Designing a minibinder for shikimate kinase

Our target is shikimate kinase from Pseudomonadota.

Target sequence: MTNSDNAPVLNRHVTLVGLMGVGKTTIGRRLARRLNADFADADEEVERAAGRSVSEIFADFGEAAFRDGERKVIARLLEEPAPMIIGLGGGAFINEETRALIKAQAISVWLKADLEVLVERVSRKPGARPLLAQGDPAEIMARLERERSPIYAQADIVVDTSVGSHEQSADQVLDALAQYQDSYAR

Starting binder: MSKEIILNYMLLVFEILVDLSRKELSELLKRVPKRKPETPEEAKEYLEEVKKVAKEVKEEDKKER

Backbone model:
């Protein structure tokens, strides 16, 4: 192995999928920096277009409008010059149409973490996540994990982020991307 | 009733803006500052301005390609 940098040269977008609290944005920004690639947080892109937060979009326009806007934003990001690292909201990959676009145009990475870790993280900022607004965070997160994990498992790559810092998680993703791209090139 | 009408116009604005590329959205926002309309008339005015500029930025982007 003559490449001492170990950073792959990507010619496809990378999407980060997973439950809320897993650190998609933080890990995504670190990954993008190491790959010298642009980063977009899909929820932030929707908020920028709406001029309001995700919570406000849900309240003002409803979840269906948010999901439609989310799909459109993701579609447009995938049309940008590759490579881009795209952090997805927790429900984005669940939509079949959105998932089909992602699988056609990007490498998808499921950032997986133990439920207990995720519950603790999301509980630190009450009210920031509309899906948690009316109920026990632990019960809601458990339901979402059960419902969504089979779908997240369709991602190209799975990285367990339960242990270690977000920097260490970014290293794990980088290694997985390098291995994934080597198998396709061969 | 008035609030619902404003929100309906604002939903249409939202639908236009999410359909723009990052470059197109950036350019539109320079020309059309974001607003928080307080009347249906203000909301409609904002929607019409967004429609006009969205068409302009999309046409300009096509010419550059």
């Amino acid at each position: 192995m003559t490449n001492s940098d170990n950073a792959p040269v990507l010619n496809r977008h990378v999407t980060l999928v997973g439950l809320m609290g897993v650190g998609k944005t933080t890990i995504g920004r670190r990954l993008a920096r190491r790959l010298n690639a642009d980063f977009a947080d899909a929820d932030e892109e929707v908020e920028r277009a709406a001029g309001r937060s995700v919570s406000e979009i849900f309240a003002d326009f409803g979840e269906a409008a948010f999901r439609d806007g989310e799909r459109k934003v993701i579609a447009r990001l995938l049309e940008e010059p590759a490579p881009m690292i795209i952090g997805l909201g927790g429900g984005a990959f669940i939509n079949e149409e959105t998932r089909a676009l992602i699988k056609a145009q990007a490498i998808s990475v499921w950032l997986k973490a133990d439920l207990e870790v995720l519950v603790e993280r999301v509980s630190r900022k009450p009210g920031a996540r509309p899906l948690l607004a009316q109920g026990d965070p632990a019960e809601i997160m458990a339901r979402l994990e059960r419902e969504r994990s089979p779908i997240y498992a369709q991602a190209d790559i799975v990285v367990d982020t339960s242990v270690g810092s977000h920097e260490q998680s970014a290293d794990q993703v980088l290694d997985a991307l390098a291995q994934y791209q080597d198998s396709y090139a061969r | 009733m008035s609030k619902e009408i404003i929100l309906n116009y604002m939903l249409l604005v939202f639908e236009i803006l999410v359909d723009l590329s990052r470059k197109e959205l950036s350019e539109l926002l320079k020309r059309v500052p974001k607003r928080k309309p307080e009347t249906p008339e203000e909301a409609k005015e904002y929607l019409e301005e967004v429609k006009k500029v969205a068409k302009e930025v999309k046409e300009e982007d096509k010419k550059e390609r």

All the structures and binding effects described here are computed predictions, and none has been measured.

We begin with D19W, and the predicted complex seems about as tightly bound as before. The binder's Asp19, on its first helix, makes a backbone hydrogen bond with the target's Arg76. Tryptophan gives that up and rests against the target's Lys72, perhaps an even trade. The starting design remains our template, the best design so far, on which each step builds.

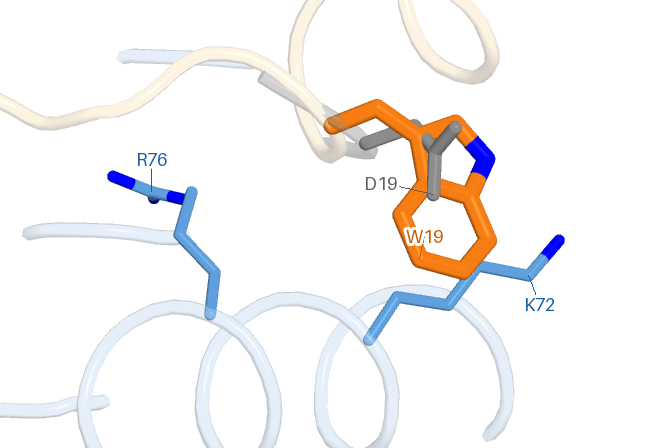
D19W is shown with target Lys72 and Arg76, the old side chain in gray, the new one in orange and the target's residues in blue. Each close-up shows one of several predicted models, with close polar atoms joined by dashes; the text follows the consensus of the predictions, so the two can differ.

Next door, V18A renders the binder more potent in the prediction. Val18 touches the target's Gly69, Lys72 and Val73, while alanine reaches only Lys72. Elsewhere, though, the binder's Phe14 gains target Ala49 and its Leu7 gains target Phe61. A smaller side chain may let the helix settle closer, even though the binder's Glu15 now approaches the like-charged target Asp68. This variant becomes the template.

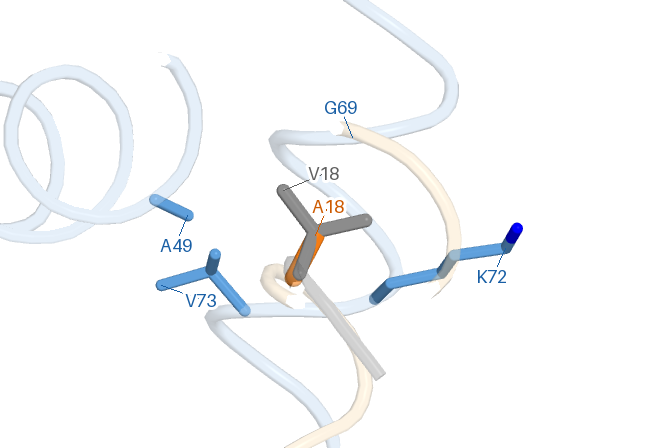
V18A is shown with target Ala49, Gly69, Lys72 and Val73.

The variant with M10D, A18Y and L20E is predicted to be a much worse binder than the template. It finds no reliable placement, so we have no new contacts to read. Met10 had rested on the target's Phe61, and Leu20, in a loop, had grazed the target's Arg76. Tyrosine may crowd position 18, but we cannot separate it from the two added charges.

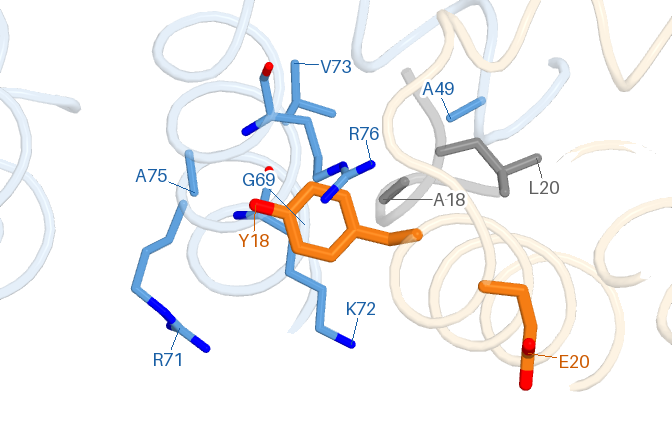
A18Y and L20E are overlaid on the template's pose near target Lys72, Val73 and Arg76.

F14M, L25F and K34I, placed in the template, shift predicted binding sharply for the worse, leaving the binding mode uncertain. In the template, Phe14 lies on the target's Val46, Ala49, Ala50, Phe61 and Gly69. Leu25, on the second helix, meets target Arg48 and Ala49, and the loop residue Lys34 meets target Gly51. Any of the three replacements could be responsible.

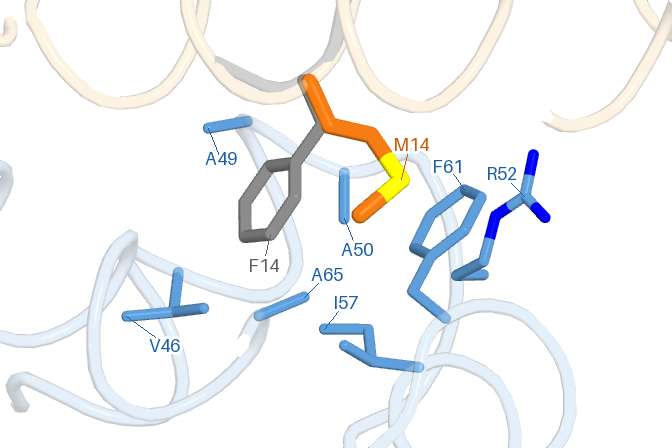
F14M is overlaid on the template's pose among target Val46, Ala49, Ala50 and Phe61.

With F14L alone, the modelled complex seems far more loosely bound, and the binder has no dependable position. Leucine is hydrophobic too, so what is missing? Probably the reach and flat face of the ring, which can cover the target's small alanines and glycine while meeting its Phe61.

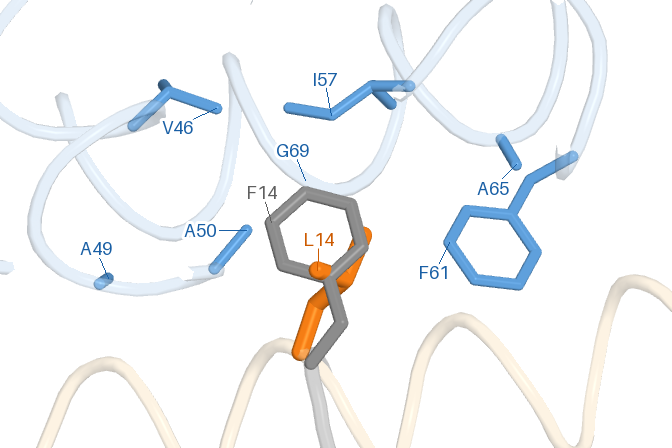
F14L is shown with target Val46, Ala49, Ala50, Phe61 and Gly69.

Together, L11F, R22H and E24W are predicted to make the binder far less potent. Phe11 keeps leucine's contact with target Phe61 and adds Ala65, but the binder's Leu7 and Met10 lose Phe61. On the second helix, Arg22 had formed a salt bridge with target Glu45 and leaned on Leu77 and Met84, whereas histidine only hydrogen-bonds to Glu45 and Arg48. Trp24 gives up glutamate's salt bridge to target Arg76 and gains nothing lasting. The lost charge pairs are plausible culprits.

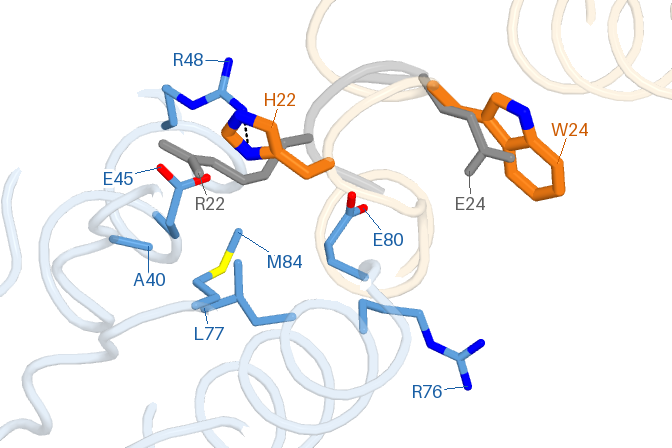
R22H and E24W are shown with target Glu45, Arg48, Arg76, Leu77 and Met84.

On its own, R22L gives a much worse predicted binder, whose placement is unresolved. Arginine offers both a positive tip for the target's Glu45 and a long hydrocarbon stem for its Leu77 and Met84. Leucine is shorter and uncharged, so hydrophobic character alone appears insufficient here.

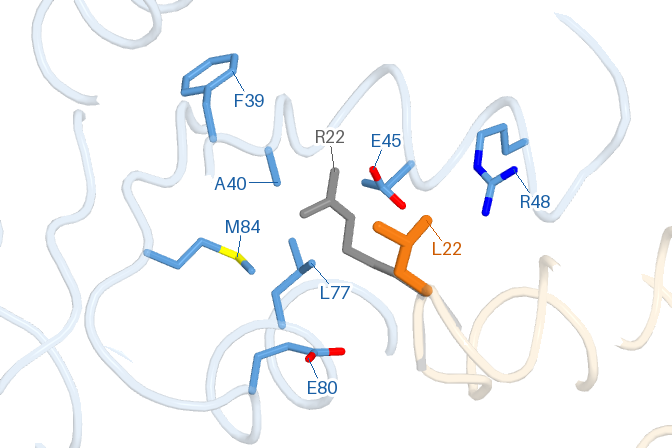
R22L is overlaid on the template's pose near target Glu45, Leu77 and Met84.

Putting L17M, A18H and L20M into the template moves predicted binding strongly in the unfavorable direction. The methionines do what the leucines did, touching target Ala49 and grazing Arg76. His18 spreads from the target's Lys72 across Val46, Ala49, Ala50, Gly69 and Val73, and hydrogen-bonds to the Val46 backbone. But the binder's Phe14 loses Val46 and Ala49 while picking up Ala65. Histidine may be competing for the ring's space, although this step does not isolate it.

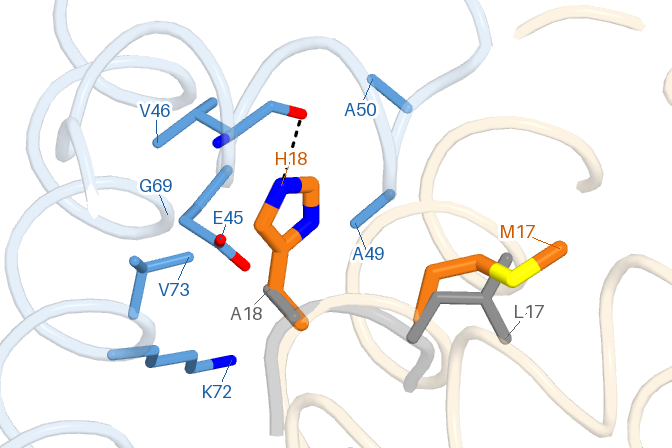
A18H and L17M are shown with target Val46, Ala49, Ala50, Lys72 and Val73.

With K34L, the computed complex seems much more weakly held, and no trustworthy arrangement emerges. Lys34 had merely rested against the target's Gly51, which does not explain so large an effect.

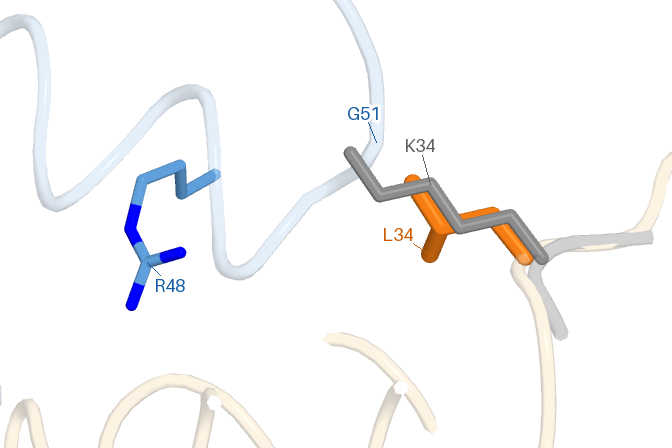
K34L is overlaid on the template's pose beside target Arg48 and Gly51.

F14M, L25E and L29M leave the binder far less potent by prediction, without a well-defined position. The aromatic ring goes again, and a charge replaces the leucine lying against target Arg48 and Ala49. Leu29 had only brushed Arg48. Losing Phe14 might suffice, but the replacements come together.

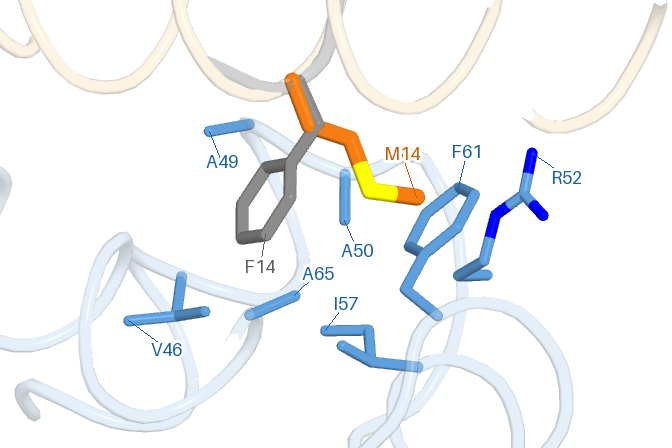
F14M is overlaid on the template's pose near target Val46, Ala50, Ile57 and Phe61.

The L11I, F14H and L29A variant is expected to bind much worse than the template, and it cannot be placed with confidence. Histidine keeps a ring at position 14, but a smaller, more polar one that probably suits the nonpolar patch poorly. The leucines that touched target Phe61 and Arg48 change too, so the blame may be shared.

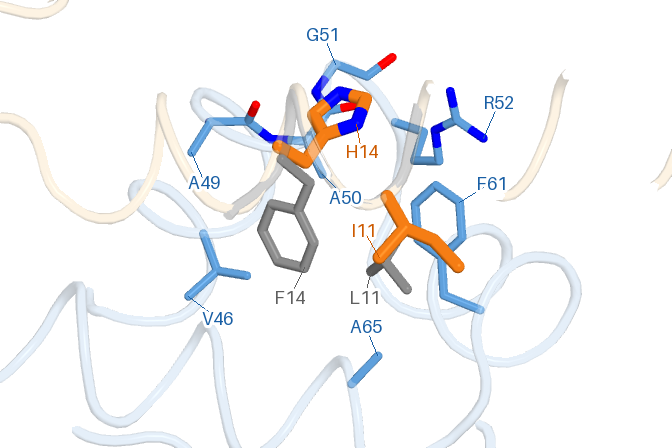
F14H and L11I are overlaid on the template's pose near target Val46, Ala49, Phe61 and Ala65.

A18W, introduced alone, shifts predicted binding very unfavorably. Where alanine touched only target Lys72, tryptophan covers Val46, Ala50, Gly69 and Val73, with backbone hydrogen bonds to Val46 and Arg76. Meanwhile the binder's Phe14 leaves Val46 and Ala49 for target Arg52, and its Leu7 loses target Asp60. Bulk here appears to gain contacts by displacing more valuable ones.

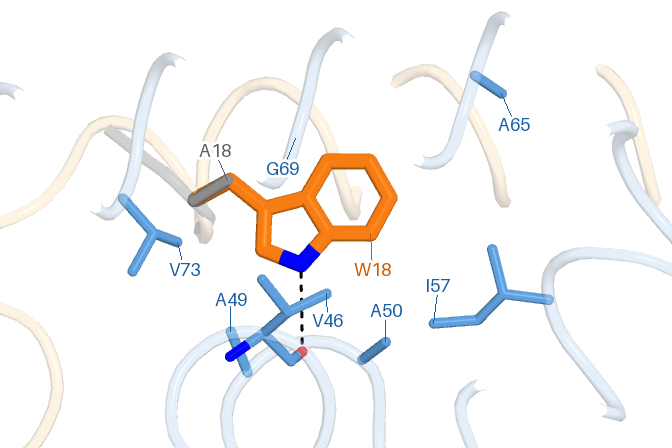
A18W is shown with target Val46, Ala50, Gly69 and Val73.

With L11I, R22N and K34R, the predicted complex seems more loosely bound. Ile11 keeps target Phe61 and adds Ala65, and Arg34 keeps Gly51 and adds hydrogen bonds to the backbone of Arg48 and Ala49. Asn22 hydrogen-bonds to target Glu45 and Arg48 but lacks arginine's salt bridge and its reach to Leu77 and Met84. That loss may outweigh the gains, though several other contacts also rearrange.

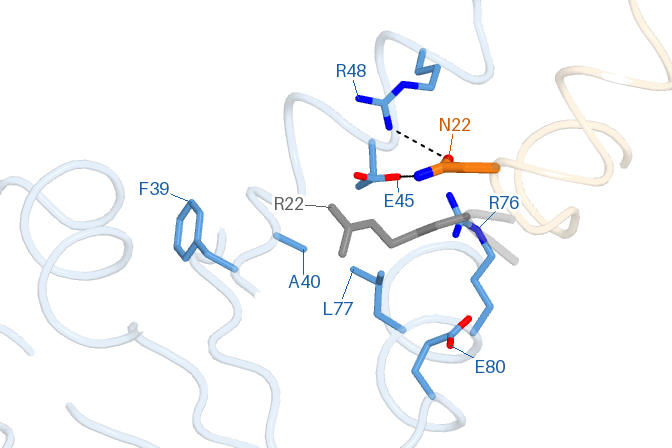
R22N is shown with target Glu45, Arg48 and Leu77.

M10E, L28H and K34L raise the binder's predicted potency. Glu10 preserves methionine's contact with target Phe61 and adds a salt bridge to target Arg52, although the binder's Leu7 slips off Phe61. Position 28 has no lasting target contact before or after, and Leu34 touches Gly51 as lysine did. The salt bridge is an attractive explanation, but it is not tested alone. Notice that K34L fared badly by itself, so its effect seems to depend on context. All three replacements enter the template.

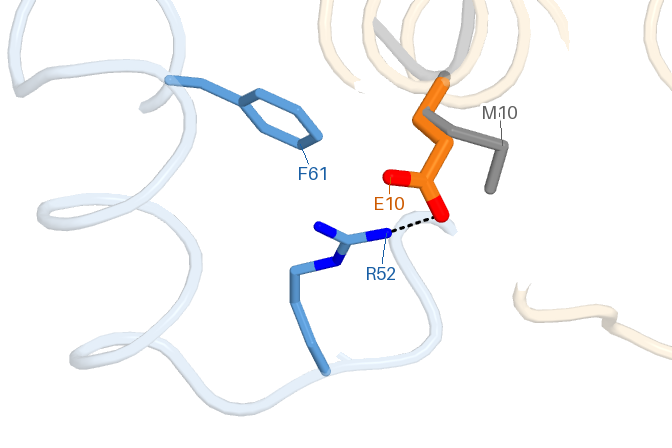
M10E is shown with target Arg52 and Phe61.

The variant carrying L11V, A18K and L25A is modelled as a far worse binder than this new template, with no settled binding mode. It shortens the leucines that touch target Phe61, Arg48 and Ala49, and puts a long positive side chain beside target Lys72. Lost packing, crowding and repulsion could each contribute.

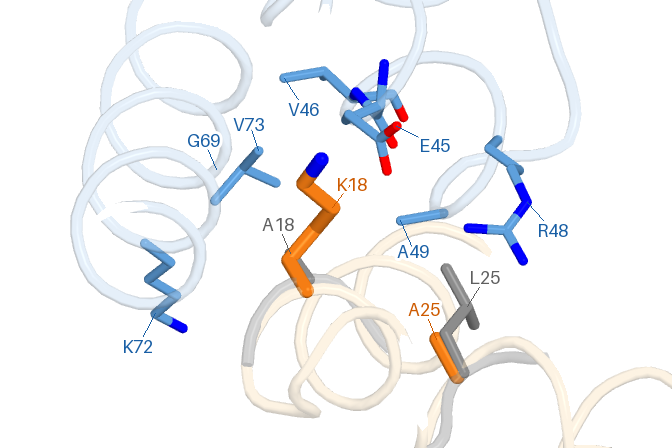
A18K and L25A are overlaid on the template's pose near target Arg48, Ala49 and Lys72.

Adding L7F, E24G and S26Q to the template shifts predicted binding unfavorably. Phe7 sits against target Asp60 just as leucine did, and position 24 has no steady partner in either design. Gln26 loses serine's hydrogen bond to target Arg48. That loss may matter, as may glycine's tendency to loosen a helix.

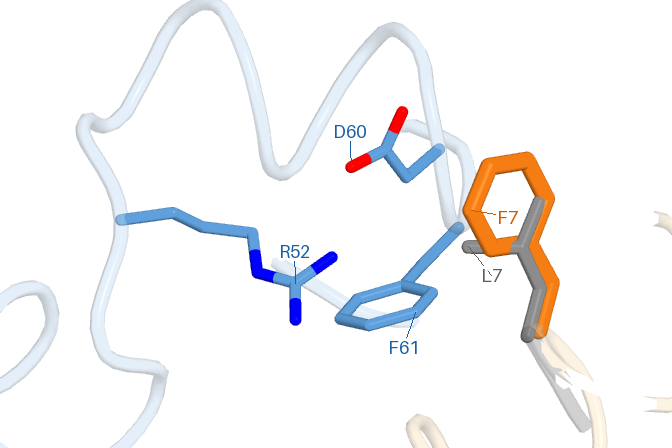
L7F is shown with target Arg52, Asp60 and Phe61.

With L7K, E15N and L34H, the predicted complex seems more tightly bound. Lys7 retains leucine's contact with target Asp60 and adds a salt bridge to it. Asn15 removes a negative charge from beside target Asp68 and only skims that residue and Lys72. His34 keeps target Gly51, adds Ala50, and hydrogen-bonds to the backbone of Arg48 and Gly51. The binder's Arg22 also gains a backbone hydrogen bond with Arg48. Each replacement makes chemical sense, none can claim the credit alone, and all are kept.

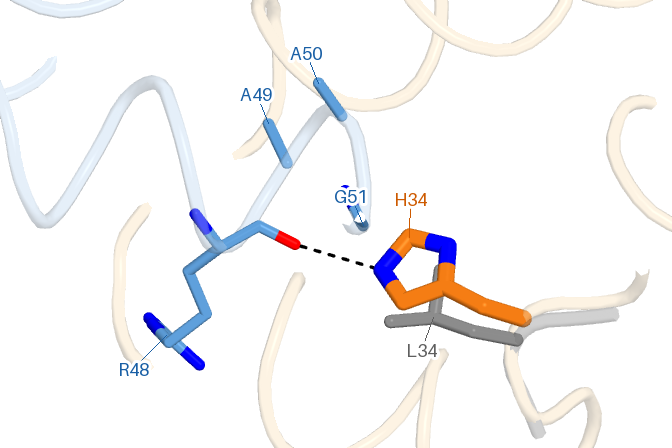
L34H is shown with target Arg48, Ala49, Ala50 and Gly51.

That gives us the best design overall, predicted to bind far better than the start and with a confidently modelled interface. It carries L7K, M10E, E15N, V18A, L28H and K34H.

Final binder: MSKEIIKNYELLVFNILADLSRKELSEHLKRVPHRKPETPEEAKEYLEEVKKVAKEVKEEDKKER

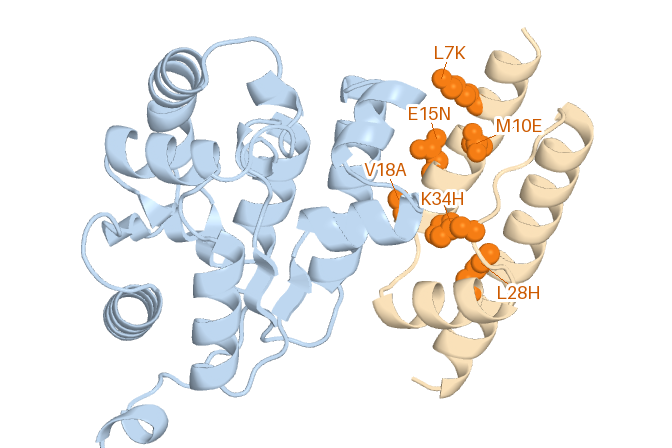
The final complex has the target in pale blue, the binder in pale orange, and side chains that differ from the start as orange spheres.

So what does this target want? The predictions favor phenylalanine at binder position 14, over the target's Val46, Ala49, Ala50, Phe61 and Gly69, with a small alanine at 18 that seems to leave it room. They favor arginine at 22, which in the final design pairs with target Asp38 and Glu45 and reaches Leu77. Binder leucines at 11, 17 and 25 complete the nonpolar surface, though none is tested alone.

Around that core, with less certainty about each part, the predictions favor complementary polar groups on the binder: Lys7 for target Asp60, Glu10 for Arg52, Asp19 for Arg76, a neutral residue at 15 near Asp68, and Ser26 and His34 for hydrogen bonds around Arg48. They argue against giving up the phenyl ring at 14, adding bulk at 18, or putting a shorter, uncharged side chain at 22.